Q: The target is large ribosomal subunit protein uL14 from Geobacillus kaustophilus.

Target sequence: MIQQESRLKVADNSGAREVLVIKVLGGSGRRYANIGDVVVATVKDATPGGVVKKGQVVKAVVVRTKRGVRRPDGSYIRFDENACVIIRDDKSPRGTRIFGPVARELRDKDFMKIISLAPEVI

Starting nanobody sequence: QLQLVESGGGLVQAGGSMRLSCAASGTIIDYLMGWHRQAPGKQRELVAKIFEHVTIYDDSVKGRFTISRDNTKNTVYLQMNSLKVEDTAVYYCAAISVDDTDESYWGQGTQVTVSS

Predicted starting complex, target first:
């Protein structure tokens, strides 16, 4: 379960490599995030010269989870990591490239730019 | 608009302790509260930050500094133990809105000087 203090890999070229979750957004009392949920996080590891810096506070959308999601047809989609994409308030990515697959549930949550940039939507 | 006022700075001998306070003009519940410092000739750097139960420390202060908060007093504290000359800096309190991460507020700073 992704919650406060969870660590997420960053699946974009923003310069951030890993973030630590500070708050799960999405309403009063929200504790857990899954695919398509937005978190406020701090950058724990970053490449020098990137768009975002170590220690920076960012918004990020969860694009992959180990827990996965159950789909209406009864199937499950799971990933081998918990990963996010760093976003602006308009849900667009701060980076220009998305690495690896993203869950198609992001389309239902109106993350259309991320969907269009992802190399694979599962 | 949130106003922040730091207090508790001053002169202390190396190995000593000091507690900084940051009083906010309103509720801090929905703010990521933090302490930053700027030493002469250096860039401002994060020291510690806190939101609810989550605390984050710079590696240079882990085990020596403790950030805490009192929501009923709208106050954030930085307990500094085992102080080193390298901890000498102006310490700033900061608040970042968790609902709008572009919204931030800063105090005027308080000088901490650690003498050997």
């Amino acid at each position: 379960m992704i919650q406060q203090e969870s660590r997420l890999k960053v699946a974009d070229n923003s310069g951030a490599r890993e973030v630590l979750v500070i708050k799960v957004l999405g309403g009063s009392g929200r504790r857990y995030a899954n695919i398509g949920d937005v978190v406020v996080a701090t950058v724990k590891d970053a490449t020098p010269g990137g768009v975002v810096k170590k220690g920076q506070v960012v918004k990020a959308v969860v694009v992959r989870t180990k827990r996965g999601v159950r789909r209406p047809d009864g199937s499950y989609i799971r990933f081998d990591e918990n990963a996010c994409v760093i976003i602006r308030d308009d849900k667009s990515p701060r980076g220009t490239r998305i690495f690896g697959p993203v869950a198609r549930e992001l389309r239902d949550k109106d993350f259309m730019k991320i969907i269009s940039l992802a190399p694979e939507v599962i | 608009q949130l106003q922040l006022v730091e207090s508790g700075g001053g002169l202390v001998q190396a190995g000593g302790s000091m507690r900084l306070s940051c009083a906010a003009s309103g509720t801090i519940i929905d703010y990521l509260m933090g302490w930053h410092r700027q030493a002469p000739g250096k860039q401002r750097e994060l020291v510690a930050k806190i939101f609810e139960h989550v605390t984050i420390y710079d590696d240079s202060v882990k085990g020596r500094f403790t950030i805490s908060r009192d929501n009923t007093k709208n106050t954030v504290y930085l307990q500094m133990n085992s102080l080193k000359v390298e901890d000498t800096a102006v310490y700033y309190c900061a608040a970042i809105s968790v609902d709008d991460t572009d919204e931030s507020y800063w105090g005027q700073g308080t000088q901490v000087t650690v003498s050997s």

A: All structures and binding effects discussed here are computed predictions, not measurements.

Q: What does E52H, in the nanobody's CDR2, do?

A: It is predicted to impair binding severely. E52 hydrogen-bonds to the target's Q4, whereas the histidine mutant has no reliable modelled position on the target. Glutamate's reach and ability to accept a hydrogen bond may both matter. The starting design remains the current lead.

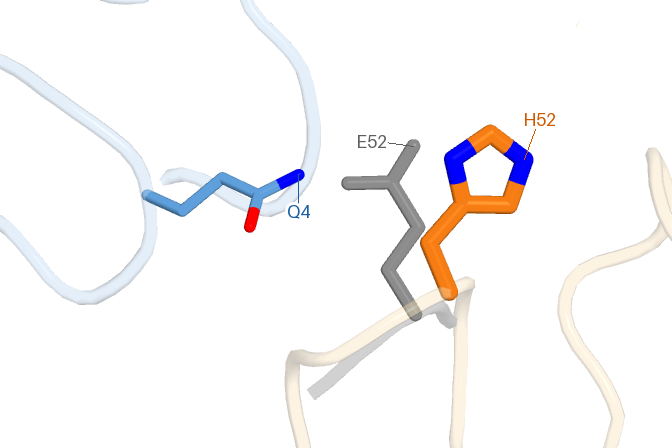
E52H is shown near target Q4, with the old side chain gray, the new one orange and the target blue. Each close-up shows one of several predicted models, with close polar atoms joined by dashes; the description keeps to bonds found in a majority of the models.

Q: What about T101V and D102E together, in CDR3?

A: The pair is predicted to improve binding, and this mutant becomes the current lead. V101 keeps threonine's contacts with target V40 and V57 and adds K59, plausibly because a methyl suits this greasy patch better than a hydroxyl. D102 lies near the similarly negative target D89, while E102 forms a salt bridge with target R94. Neither mutation can be credited alone.

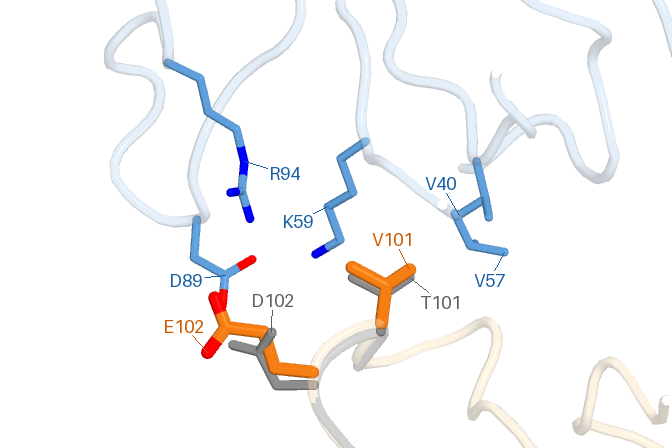
T101V and D102E appear with target V40, V57, K59, D89 and R94.

Q: And D99E, in the same loop?

A: Predicted binding is essentially unchanged, so D99 stays. Its salt bridge to target K23 gives way to glancing contacts with K23 and K59, and some packing on target T42 and K59 disappears elsewhere. The contacts do not explain why this costs so little.

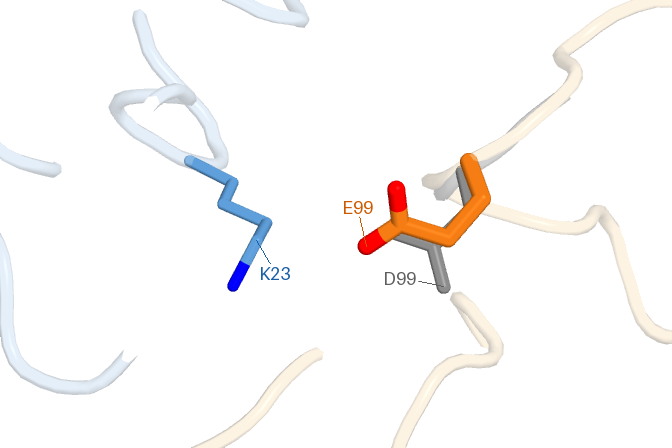
D99E is shown beside target K23.

Q: How does K49T, in CDR2, fare?

A: This mutation is predicted to impair binding. K49 lies against target T42 and hydrogen-bonds to it and to the backbone of G55. Threonine, probably too short, makes no lasting contact. Gains elsewhere, including a salt bridge from binder E52 to target K23, do not compensate.

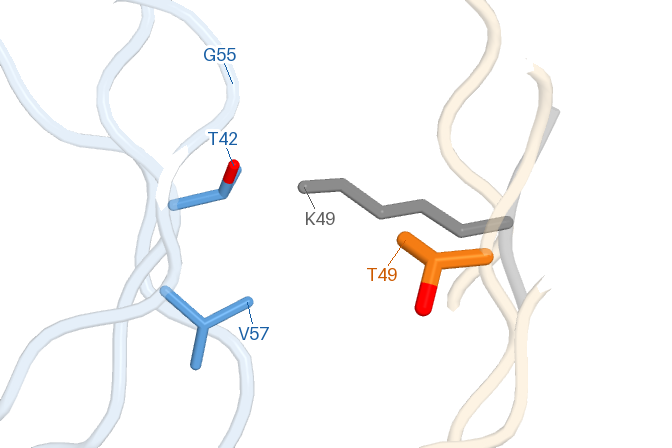
K49T appears with target T42, G55 and V57.

Q: What happens with D99Q?

A: Binding is predicted to improve, and Q99 joins the current lead. The salt bridge with target K23 is replaced by a backbone hydrogen bond to target K59. Removing a charge from this acidic loop may help it settle against the target.

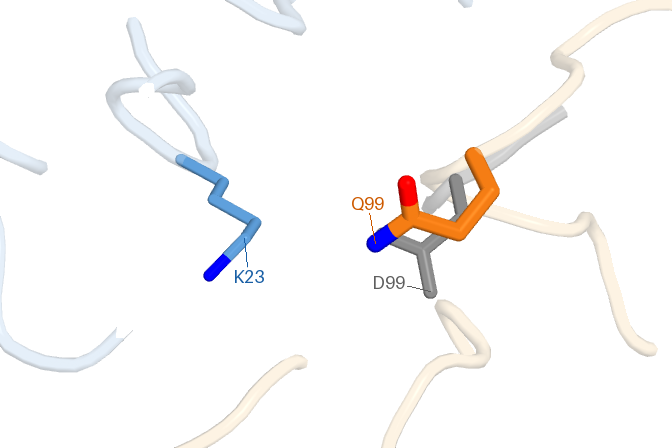
D99Q is drawn with target K23.

Q: What about I56W, in CDR2?

A: Tryptophan is predicted to impair binding greatly. In the current lead, I56 rests on target L20. W56 also reaches I22 and T42, but binder H53 and V98 lose their packing against target Q4 and K23, respectively. The bulky ring may gain local contact by shifting the rest of the interface.

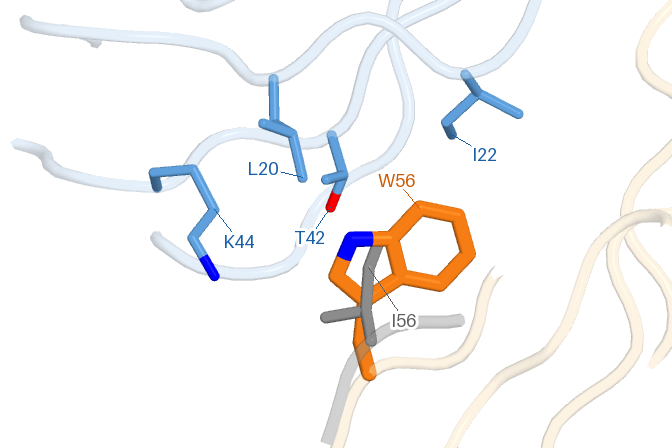
I56W is shown among target L20, I22, T42 and K44.

Q: And L32V, in CDR1?

A: It is predicted to improve binding and is carried forward. Leucine touches target V57, while valine touches target I22. The shorter, branched side chain may fit more comfortably against these hydrophobic strand residues.

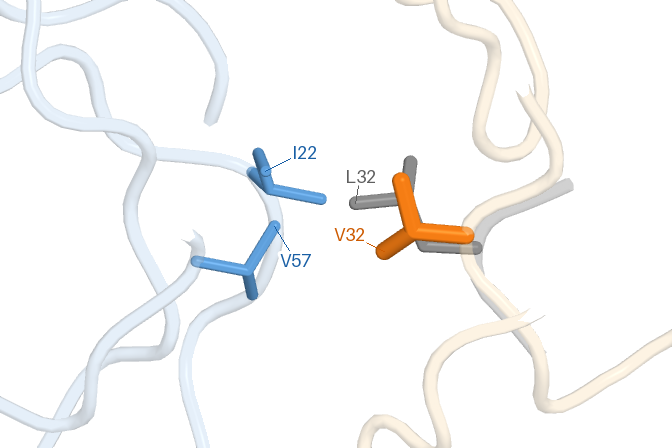
L32V appears with target I22 and V57.

Q: What comes of pairing H53L in CDR2 with E102D in CDR3?

A: Predicted binding stays about level, and neither is kept. H53 hydrogen-bonds to target Q4 and E5, whereas leucine only grazes E5. D102 preserves the salt bridge to target R94, suggesting that either acid can serve in this background.

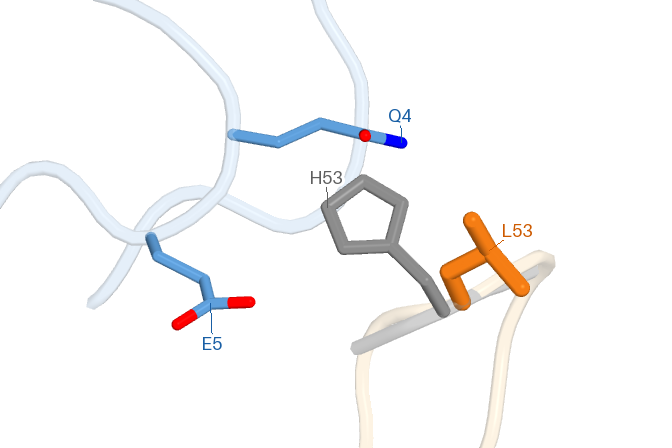
H53L is shown near target Q4 and E5.

Q: How about V98Q with V101Y, both in CDR3?

A: Together they are predicted to impair binding severely. V98 leans on target K23, and V101 nestles against target V40, V57, V58 and K59. The mutant cannot be placed with confidence. Tyrosine may be too large for that patch, but glutamine could share the blame.

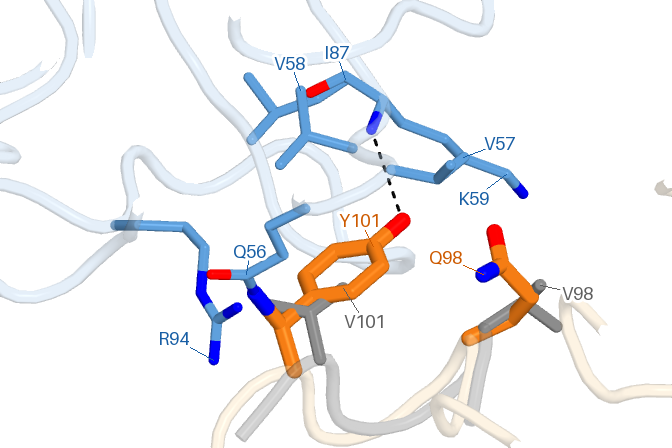
V101Y and V98Q are shown with target Q56, V57, V58, K59, I87 and R94, with the old binder overlaid on the new pose.

Q: What does E52D do?

A: The shorter acid is predicted to impair binding. Both residues hydrogen-bond to target Q4, so the contacts alone do not explain the loss. Aspartate may have to make that bond from a less favorable position.

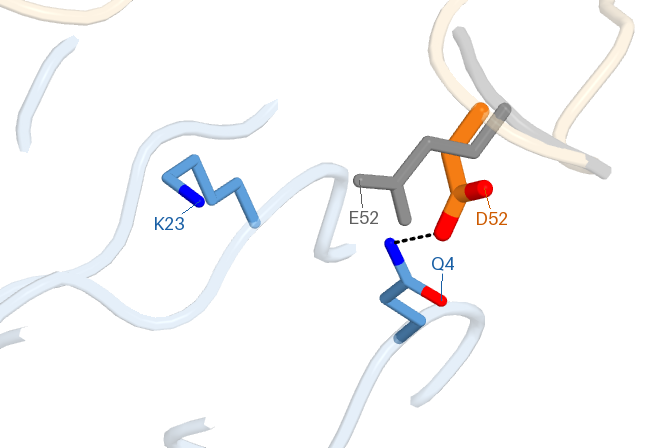
E52D appears with target Q4 and K23.

Q: And E52T combined with V101N?

A: This combination is predicted to impair binding sharply. It replaces the glutamate that bonds to target Q4 and the valine on the patch around target V57, and no dependable bound arrangement emerges. Lost reach at 52 and added polarity at 101 are both plausible causes.

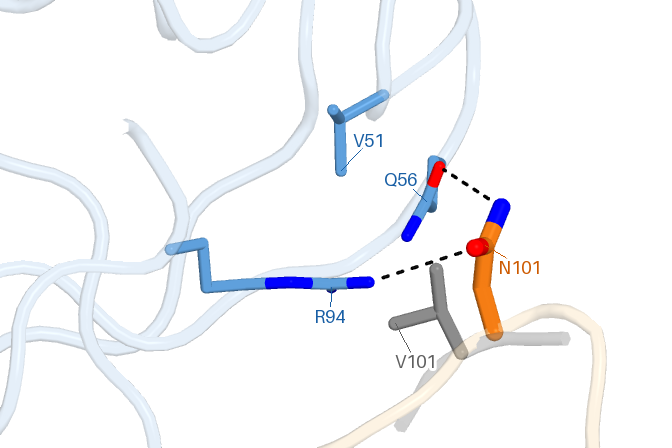
V101N is shown with target V51, Q56 and R94, with the old binder superimposed on the new pose.

Q: What is the effect of I56N?

A: It is predicted to impair binding. Isoleucine sits against target L20 and T42, while asparagine merely brushes T42 and K44, although binder V98 gains contact with target V40. Taken with I56W, this suggests a preference for a medium-sized hydrophobic side chain.

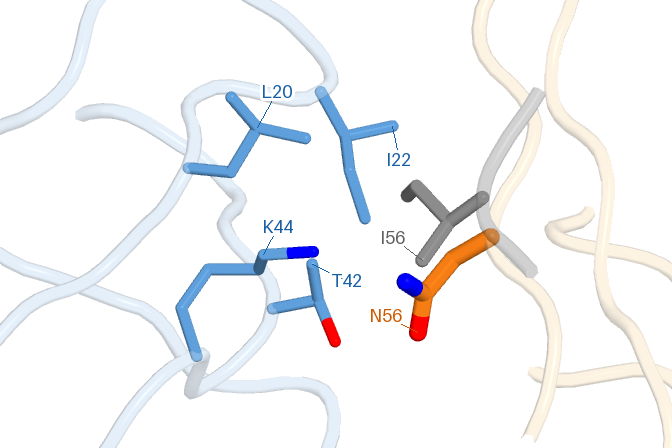
I56N is drawn among target L20, I22, T42 and K44.

Q: How does H53Y compare with the current lead?

A: Tyrosine is predicted to impair binding. Histidine's hydrogen bonds to target Q4 and E5 give way to a faint contact with E5, and binder K49 stops packing against target T42. Since the leucine mutant loses those bonds without a clear penalty, tyrosine's bulk seems the likelier cause.

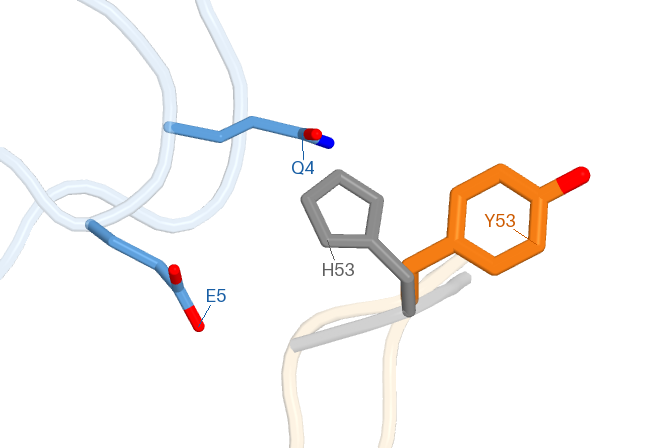
H53Y appears beside target Q4 and E5.

Q: What about V101M?

A: It is predicted to impair binding greatly. Methionine touches the same target residues as valine, V40, V57, V58 and K59, and adds a backbone hydrogen bond to D89. Despite some other gains, binder V32, K49 and H53 lose contacts with target I22, T42 and Q4, respectively. The longer side chain may push CDR1 and CDR2 out of position.

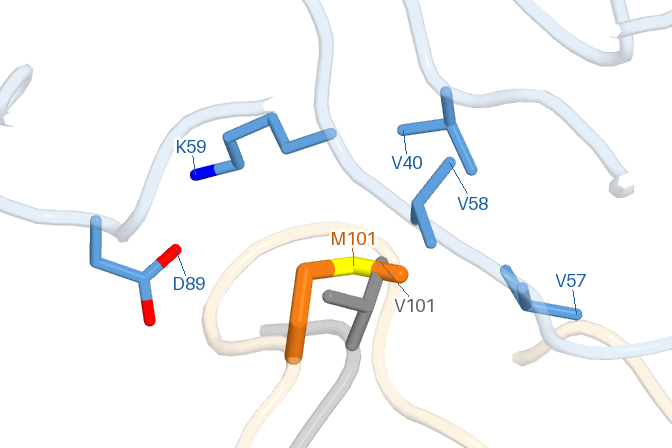
V101M is shown with target V40, V57, V58, K59 and D89.

Q: And I96M, in CDR3?

A: This mutation, too, is predicted to impair binding severely. Either residue contacts target V57, but with methionine, binder K49 loses its packing against target T42 and binder H53 lets go of target Q4. Isoleucine's compact, branched shape may help seat the surrounding interface.

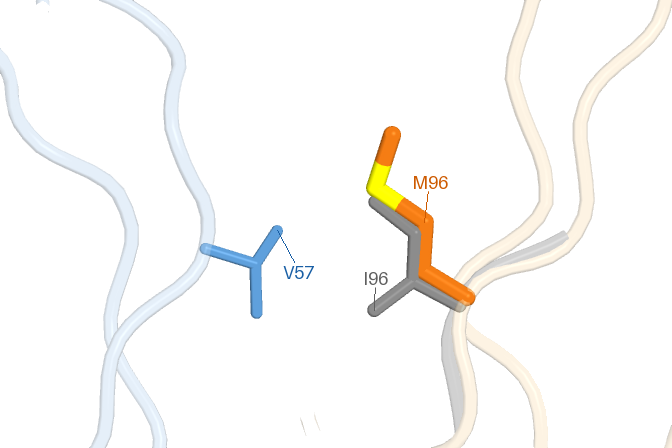
I96M is drawn against target V57.

Q: What does Q99Y do?

A: It makes little difference to predicted binding, so Q99 stays. Tyrosine retains the backbone hydrogen bond to target K59 and adds packing against K23 and L25. Losses between binder K49 and target T42, and between binder H53 and target Q4, may offset that gain.

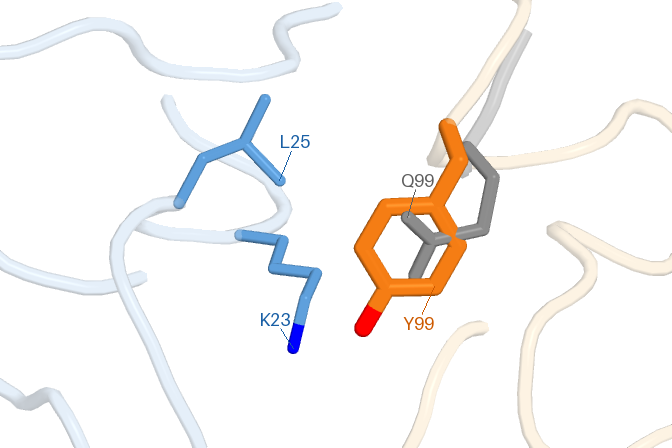
Q99Y appears with target K23 and L25.

Q: How about D100I, next door in CDR3?

A: Binding is predicted to improve slightly, making this mutant the current lead. D100 sits near the negative target D89, so isoleucine, which only skims it, probably helps by removing repulsion. Binder V101 and E102 gain backbone hydrogen bonds to D89, and E102 also meets target R88, though binder H53 loses its bond to target E5.

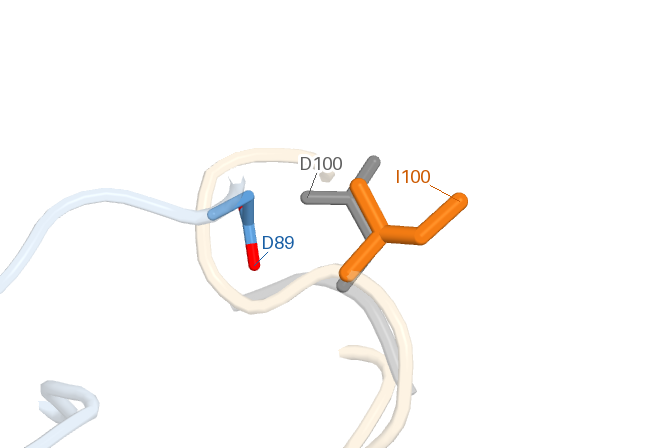
D100I is shown beside target D89.

Q: What happens with Q99E in this background?

A: Predicted binding holds about steady, and the mutation is not kept. Both residues make the backbone hydrogen bond to target K59, which needs no particular side chain. A negative charge here may be easier to accommodate now that binder D100 is gone.

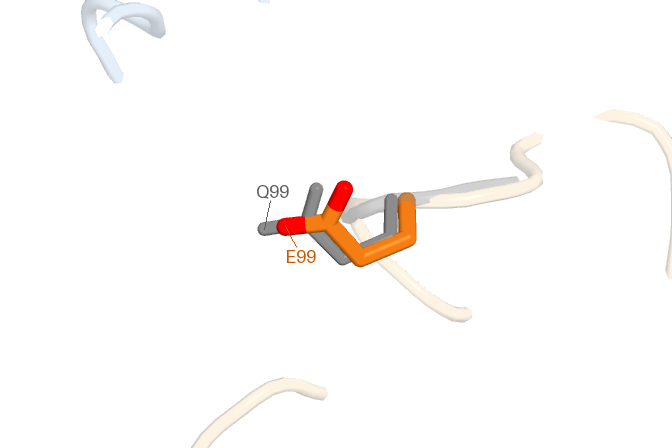
Q99E is shown with no target residue near enough to draw.

Q: And H53S?

A: No appreciable change in binding is predicted, so H53 stays. Histidine rests against target Q4 and hydrogen-bonds to it, while serine makes only marginal contact with Q4 and E5. Elsewhere, packing is gained at target G55 and D89 and lost at V57 and R88. Histidine's own contacts appear dispensable.

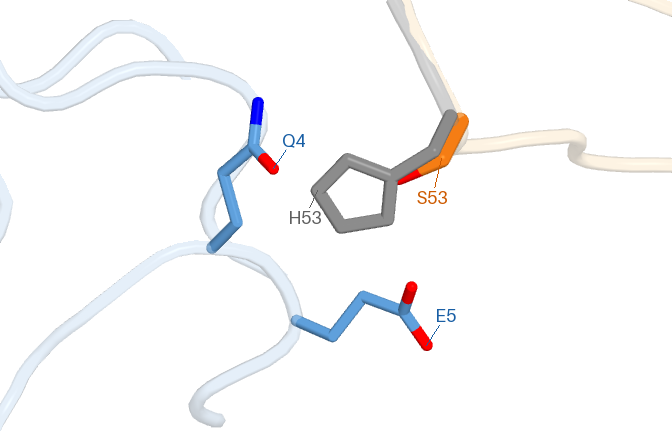
H53S appears near target Q4 and E5.

Q: Which design ranks best overall?

A: The one carrying L32V, D99Q, D100I, T101V and D102E. Together these mutations are predicted to improve binding greatly over the start, and the interface is modelled with confidence.

Its sequence: QLQLVESGGGLVQAGGSMRLSCAASGTIIDYVMGWHRQAPGKQRELVAKIFEHVTIYDDSVKGRFTISRDNTKNTVYLQMNSLKVEDTAVYYCAAISVQIVEESYWGQGTQVTVSS

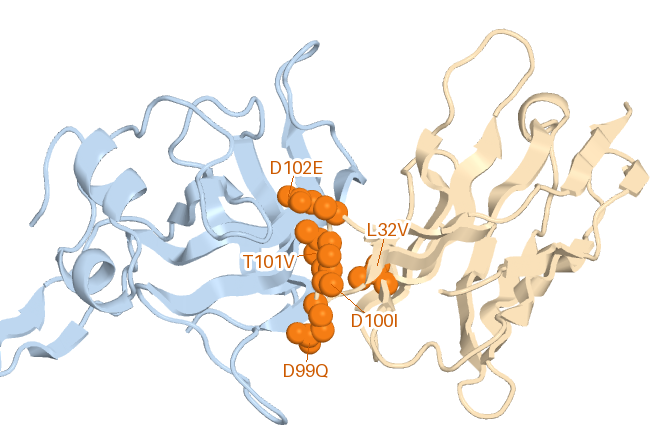
The whole final complex is shown with the target pale blue, the binder pale orange and the side chains that differ from the start as orange spheres.

Q: What does this target want from a binder?

A: The predictions favor compact, branched hydrophobic residues against the target's strands around L20, I22, V40 and V57: valine at binder positions 32 and 101, and isoleucine at 56 and 96. Binder F51 and V98 also lie against target K23, though neither is varied alone.

Around that core, they favor polar side chains with enough reach: binder K49 for target T42 and G55, binder E52 for target Q4, and an acid at 102 for target R94. Binder position 100 does slightly better with uncharged isoleucine beside target D89. Position 99 accepts glutamine, tyrosine or, alongside I100, glutamate, and position 53 tolerates serine.

They disfavor shortening binder K49 or E52, placing asparagine at 56, and using bulkier or longer side chains at 53, 56, 96 or 101. Even when a larger residue keeps or adds local contacts, predicted binding can fall as contacts elsewhere are lost.